A histidine on a β-strand, next to a helix bearing small and aliphatic side chains, is the landmark of this site on a DUF559 domain-containing protein from Sphingomonadales. The binder is a nanobody that reaches the site mainly through CDR3. All structures and outcomes here come from computation, and none from measured binding.

Target sequence: MSLPEVLLRQELRKKAAGARFRRQHPMGPYILDFYCAEAKLVIEVDGISHDMGDRAERDEARDAWLKEQGLKVHRISAKDVLRDPVAVADSIRRLCEERG

Starting nanobody: AVQLQASGGGFVQPGGSLRLSCAASGFTSLIVATGWFRQAPGKEREFVSAINLNDGTTYYADSVKGRFTISRDNSKNTVYLQMNSLRAEDTATYYCAATLLEPTDPRGPDDYAYWGQGTQVTVSS

In silico complex, binder last:
């Protein structure tokens, strides 16, 4: 796991009221950064292992496949996670409450 | 955390205008998008307008297109909804909402993590 993912995982664990996230969760041909089954929510941290590729093209295929599985995918830049992982985690938990 | 304060509501006659403000505080530099939603008594909350603060893209519900304009100040801490040619059916409590995550559907309330207190807009003769 990258540093942004480690920081985000740590924050999501601290305040896991109602929502549980699995990390590096295999699903079909993909491995999901963070996955909440209760809310059918996937969080992807962009700009880590994929900084070298074209984000839009790869993300479109992945997102389409995940959407067919009934999942909602949200992306957050690695830069924003590093800047304030507490704020990012808070935003994610609130999204789970809206869907759960 | 992000706190949002919606203001600018009021009582106005049909054909009138109001400008709503959504002032953000807290982690405001992380906000990717701001949206306006409204809810009339006995009805479901509906999308009104949204703006992506990174690229400036705007979105409008068909019912308000051409009458309402969403904009932002230079700091991106305040988003405005200019409402012209108001009609009775625009009567509702208006809520602003914000997200730190790139929205997959800017029109969907599920994409917004933070919500302001509502401001009442009443359009009546």
């Amino acid at each position: 796991m990258s540093l942004p993912e480690v920081l985000l995982r740590q924050e999501l664990r601290k305040k896991a009221a109602g929502a549980r996230f699995r990390r590096q969760h295999p699903m079909g041909p993909y491995i999901l950064d963070f996955y909440c089954a209760e809310a059918k929510l996937v969080i992807e941290v962009d700009g880590i292992s994929h900084d070298m590729g074209d984000r839009a093209e790869r993300d479109e295929a992945r997102d389409a496949w995940l959407k067919e599985q009934g999942l909602k995918v949200h992306r957050i830049s690695a830069k924003d996670v590093l800047r304030d992982p507490v704020a990012v985690a808070d935003s994610i938990r609130r999204l789970c409450e809206e869907r759960g | 955390a992000v706190q949002l304060q919606a203001s600018g509501g009021g009582f106005v006659q049909p054909g009138g205008s109001l400008r709503l403000s959504c002032a953000a505080s807290g982690f405001t530099s992380l906000i990717v998008a701001t949206g306006w939603f409204r809810q009339a008594p006995g009805k479901e909350r509906e999308f009104v307008s949204a703006i992506n603060l990174n690229d400036g893209t705007t979105y409008y519900a068909d019912s308000v297109k051409g009458r309402f304009t969403i904009s932002r100040d230079n700091s991106k801490n305040t988003v405005y909804l200019q409402m012209n040619s108001l009609r009775a059916e625009d009567t509702a409590t208006y809520y602003c909402a914000a997200t730190l995550l790139e929205p997959t559907d800017p029109r969907g309330p599920d994409d917004y993590a933070y919500w302001g207190q509502g401001t009442q807009v009443t359009v009546s003769s």

Numbering runs sequentially along each chain, without an antibody scheme. Each variant is compared with the baseline, meaning the best design so far.

## Variant 1: S29→N/L101→R/D110→S

Together, S29→N/L101→R/D110→S are predicted to impair binding, so the starting design stays. In that design, binder L101 in CDR3 nestles among target H74, I76, I92 and L95, while S29 in CDR1 grazes target R83 and D110 in CDR3 lies near the like-charged target E98. The variant has no reliable pose. Pushing a charge into a hydrophobic patch is the likeliest cause, although the mutations are not tested separately.

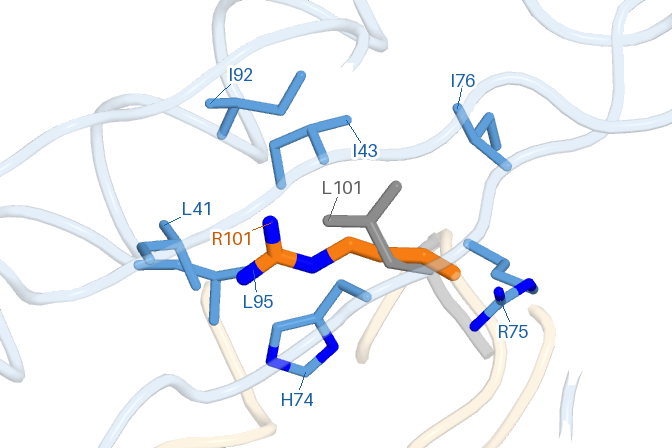
L101→R laid onto the earlier pose near target H74, I76, I92 and L95, with the old side chain gray, the new one orange and target residues blue. Dashes in these pictures mark polar contacts in a single prediction; the text goes by what most predictions agree on, which may be fewer bonds.

## Variant 2: L30→E

Computed binding goes down with L30→E, and the leucine is retained. This CDR1 residue rests against target D80 and R83, whereas the glutamate version cannot be placed with confidence. Glutamate could in principle pair with the arginine, but repulsion from target D80 and D84 may outweigh that.

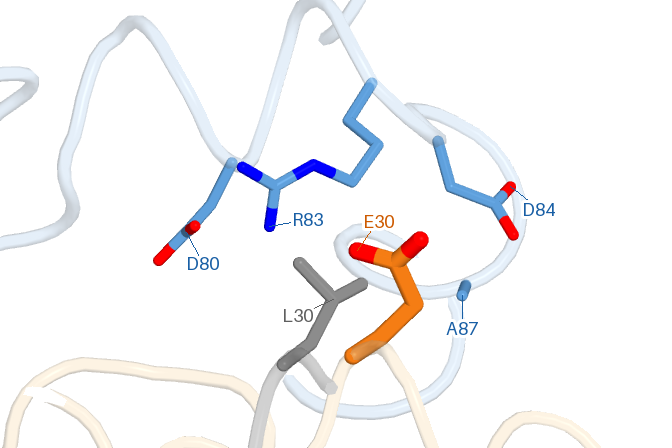
L30→E beside target D80, R83, D84 and A87.

## Variant 3: D111→N

D111→N comes out ahead in the prediction and becomes the baseline. The CDR3 aspartate forms a salt bridge with target K72 and leans on H74. Asparagine keeps the H74 packing and adds a hydrogen bond to it, while binder D110 takes over the bridge to K72.

A few contacts lapse, including binder F27 with target D84, binder L101 with target L95, and the bond from binder E102's backbone to H74. The gain plausibly reflects this rearrangement as a whole more than any fixed preference for an amide.

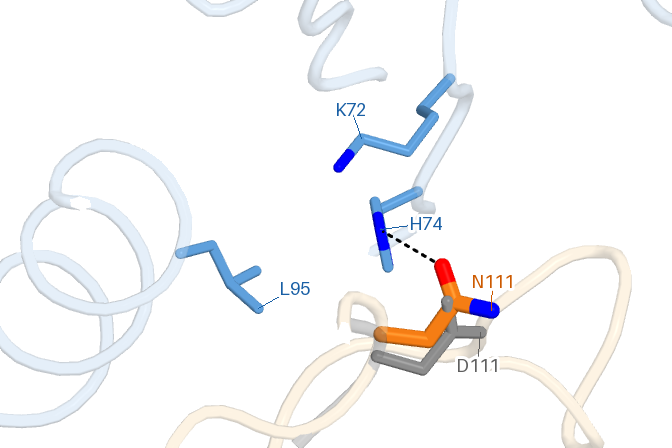
D111→N with target K72, H74 and L95.

## Variant 4: Y112→N

Y112→N is predicted to be severely damaging and is dropped. The tyrosine only brushes target L95, yet without it no dependable complex emerges. The contacts do not explain this, though the ring may support the shape of CDR3.

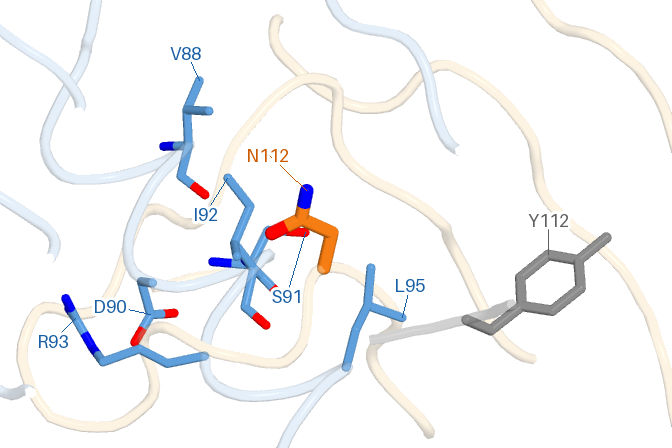
Y112→N laid onto the earlier pose, near target S91, I92 and L95.

## Variant 5: T99→N

With T99→N, computed binding goes up sharply, and the mutation is carried forward. Threonine at this CDR3 position has no lasting contact with the target. Asparagine hydrogen-bonds to target H74 and S91 and lies against L95, so its amide appears to have the reach to link strand and helix.

Further along the loop, binder P103 settles against H74, and binder T104 gains backbone and side-chain hydrogen bonds to the main chain of target V73. Better seating of the loop probably contributes too.

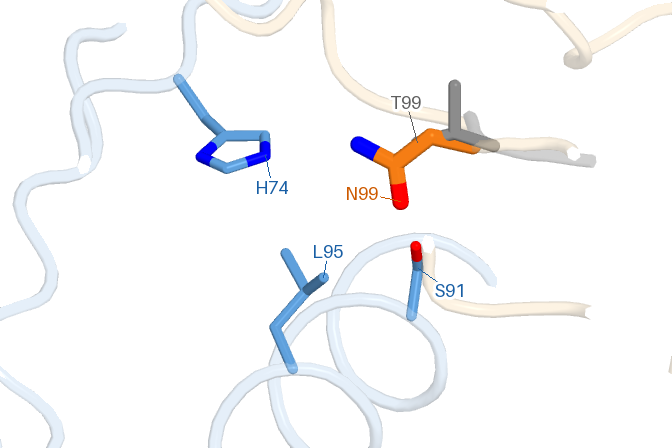
T99→N among target H74, S91 and L95.

## Variant 6: E102→T

E102→T is predicted to be harmless but no advantage, leaving the baseline unchanged. Threonine gives up the glutamate's packing against target R75 while preserving the main-chain hydrogen bond to it. That suggests the backbone does the useful work at this CDR3 position.

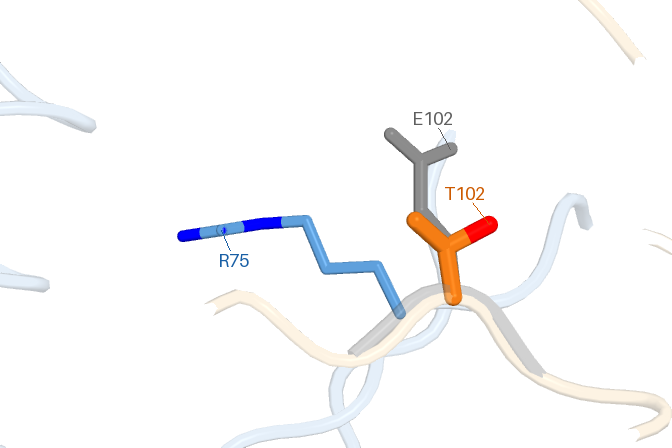
E102→T next to target R75.

## Variant 7: F27→H/L100→W/A113→Q

The combination F27→H/L100→W/A113→Q falls far behind in the prediction and is discarded. All the original residues face the target helix: F27 in CDR1 meets target A87, L100 covers target A87 and S91, and A113 fits against target S91, R94 and L95. The variant yields no trustworthy pose. Larger side chains at 100 and 113 could crowd this close fit, but no single mutation can be blamed.

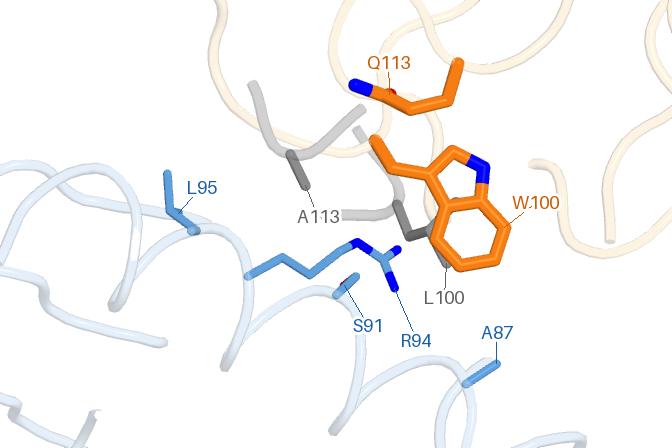
L100→W and A113→Q with target A87, S91, R94 and L95.

## Variant 8: V32→K/E102→T/T104→S

V32→K/E102→T/T104→S is predicted to improve binding, and all three mutations enter the baseline. In CDR1, valine makes no consistent target contact, whereas lysine reaches target D80 and forms a salt bridge. Binder T102 keeps the backbone bond to target R75. Binder S104, like the threonine it replaces, touches target D63 and V73 and hydrogen-bonds to the V73 main chain.

The new charge pair is the most plausible source of the gain, particularly as E102→T alone is neutral. Its effect is not separated from that of T104→S, however.

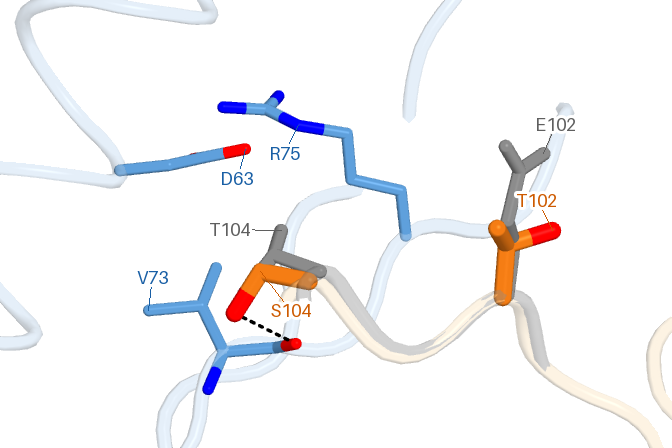
T104→S and E102→T alongside target D63, V73 and R75.

## Variant 9: L100→R

Computed binding drops steeply with L100→R, so leucine stays. It lies over target A87 and S91, with its backbone hydrogen-bonded to S91, while the arginine variant finds no convincing placement. These small helix residues offer no countercharge, which probably makes them a poor seat for a guanidinium group.

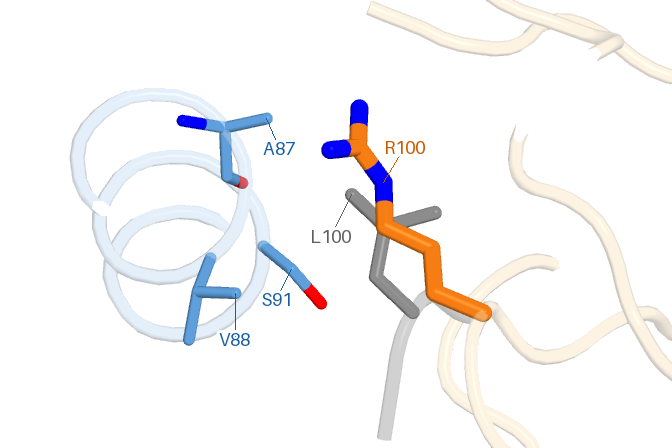
L100→R facing target A87, V88 and S91.

## Variant 10: N111→D

The reversion N111→D is predicted to be tolerated, with essentially no change, and the baseline keeps asparagine. Aspartate still hydrogen-bonds to target H74 and trades packing there for packing and a salt bridge with target K72, which binder D110 also engages. Binder K32 and S104 lose some packing.

These exchanges seem to cancel. The advantage of asparagine in variant 3 apparently depends on the surrounding sequence, perhaps because aspartate lacks the H74 hydrogen bond in that earlier setting.

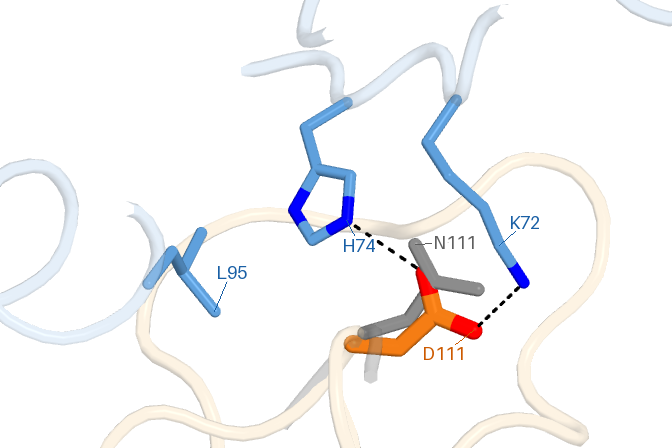
N111→D with target K72, H74 and L95.

## Variant 11: N99→T/T102→E/D110→G

N99→T/T102→E/D110→G is predicted to be harmful and is not kept. Binder T99 bonds to target S91 but lacks the asparagine's contacts with H74 and L95. Binder E102 regains packing on target R75, position 110 stays peripheral, and binder K32 loses packing against target D80. Given variants 5 and 6, losing N99 is the leading suspect, though a more flexible glycine at 110 could add to the cost.

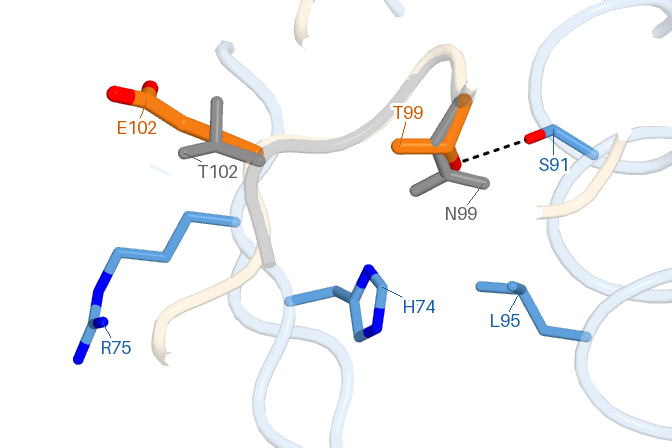
N99→T and T102→E near target H74, R75, S91 and L95.

## Variant 12: L100→Q

L100→Q is predicted to impair binding greatly, and the baseline stands. Glutamine still touches target S91 but loses the A87 contact and the backbone hydrogen bond to S91. Binder L30 and K32 also shed packing, and Y114 loses its bond to the S91 main chain.

Since a neutral amide fares badly too, charge alone is unlikely to explain the arginine result. The position seems to need leucine's nonpolar, branched shape.

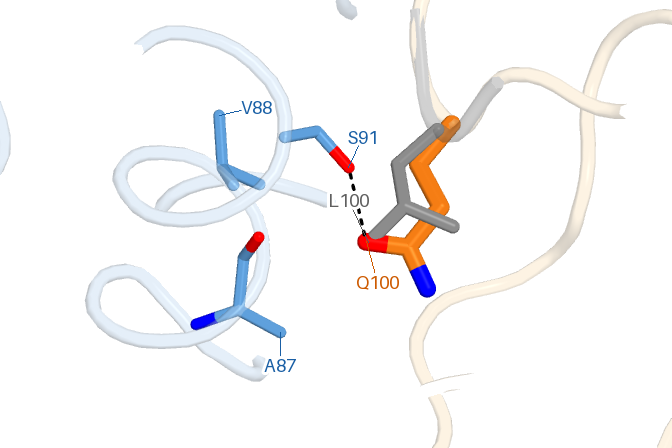
L100→Q facing target A87, V88 and S91.

## Variant 13: Y112→R

Y112→R comes out far behind in the prediction and is set aside. Tyrosine again has only a glancing contact with target L95, and its replacement leaves the binding pose uncertain. A long charged residue and a short polar one thus behave alike, which supports the inference that the aromatic ring helps organize the binder's own loop.

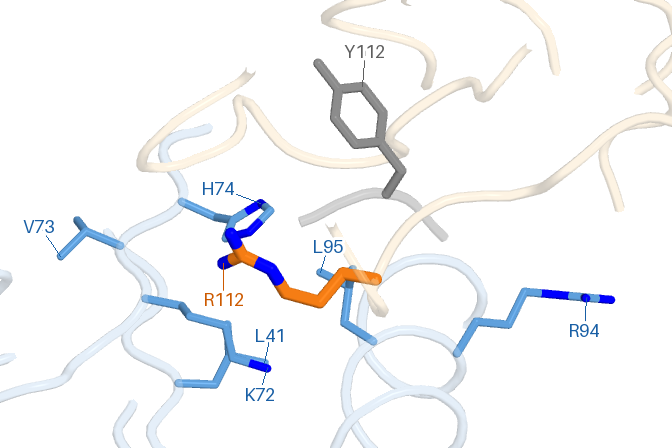
Y112→R laid onto the earlier pose, near target K72, H74, R94 and L95.

## Variant 14: S29→F

Computed binding holds steady with S29→F, so serine remains. Phenylalanine turns a marginal contact with target R83 into real packing. Aromatic rings often sit well against arginine, but this CDR1 contact may be too exposed to add much.

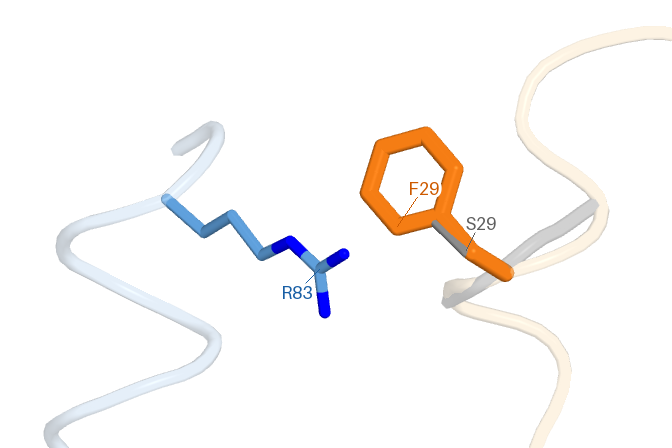
S29→F beside target R83.

## Variant 15: P103→Q

P103→Q is predicted to be damaging, and proline is retained. Proline only skims target V73 and H74, whereas glutamine presses against H74. Elsewhere, the salt bridge from binder D105 to target K67 disappears, as does the packing of binder K32 on target D80. Proline's restricted backbone may hold this stretch of CDR3 in a shape worth more than the added contact.

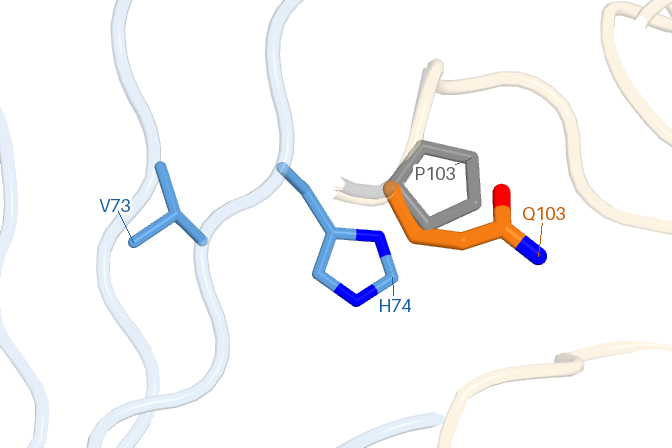
P103→Q with target V73 and H74.

## Variant 16: L101→V

L101→V lowers computed binding and is not adopted. In the baseline, leucine reaches target I43, H74, R75, I76 and I92. Valine keeps H74, I76 and I92 but falls short of I43 and R75. Hydrophobic character alone seems insufficient without the length to fill the pocket.

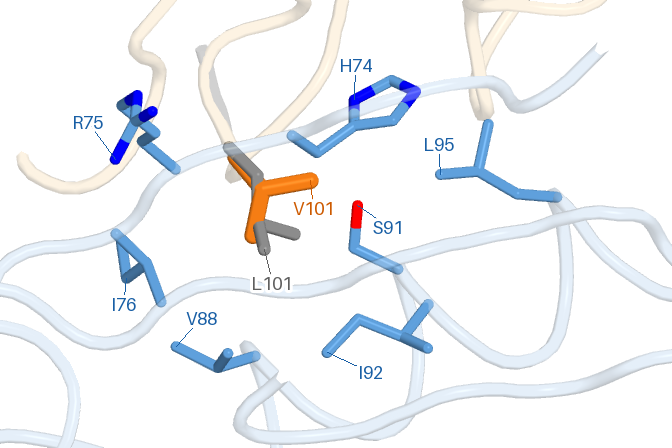
L101→V among target H74, R75, I76 and I92.

## The resulting design

The best design overall is variant 8, which carries V32→K/T99→N/E102→T/T104→S/D111→N relative to the start. It is predicted to bind far better than the starting nanobody, and its interface is modelled with confidence.

Final sequence: AVQLQASGGGFVQPGGSLRLSCAASGFTSLIKATGWFRQAPGKEREFVSAINLNDGTTYYADSVKGRFTISRDNSKNTVYLQMNSLRAEDTATYYCAANLLTPSDPRGPDNYAYWGQGTQVTVSS

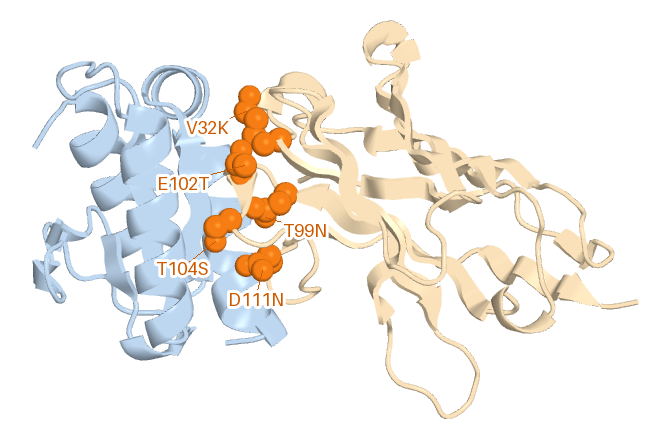
The whole final complex, with the target pale blue, the binder pale orange and side chains that differ from the start as orange spheres.

## What this target wants

The predictions favor a CDR3 that spans the target's strand and helix. At its center are binder L100, over target A87 and S91, and L101, in the pocket lined by target I43, I76 and I92. Asparagine at 99 gives the clearest single gain, linking target H74 and S91. A small A113 and an aromatic Y114 complete the helix contacts, though neither is tested alone.

Along the strand, backbone hydrogen bonds from binder 102 and 104 to target R75 and V73 leave some freedom: glutamate or threonine suits 102, and threonine or serine makes the same contacts at 104. In the final setting, 111 accepts asparagine or aspartate. Around the edge, the favored design pairs binder K32 with target D80 and binder D105 with target K67.

The predictions argue against polar or charged residues at 100, a shorter side chain at 101 and glutamate at 30. Combined mutations also cast doubt on a charge at 101 and on extra bulk against the helix. Finally, they favor keeping P103 and Y112, even though both make little direct contact with the target.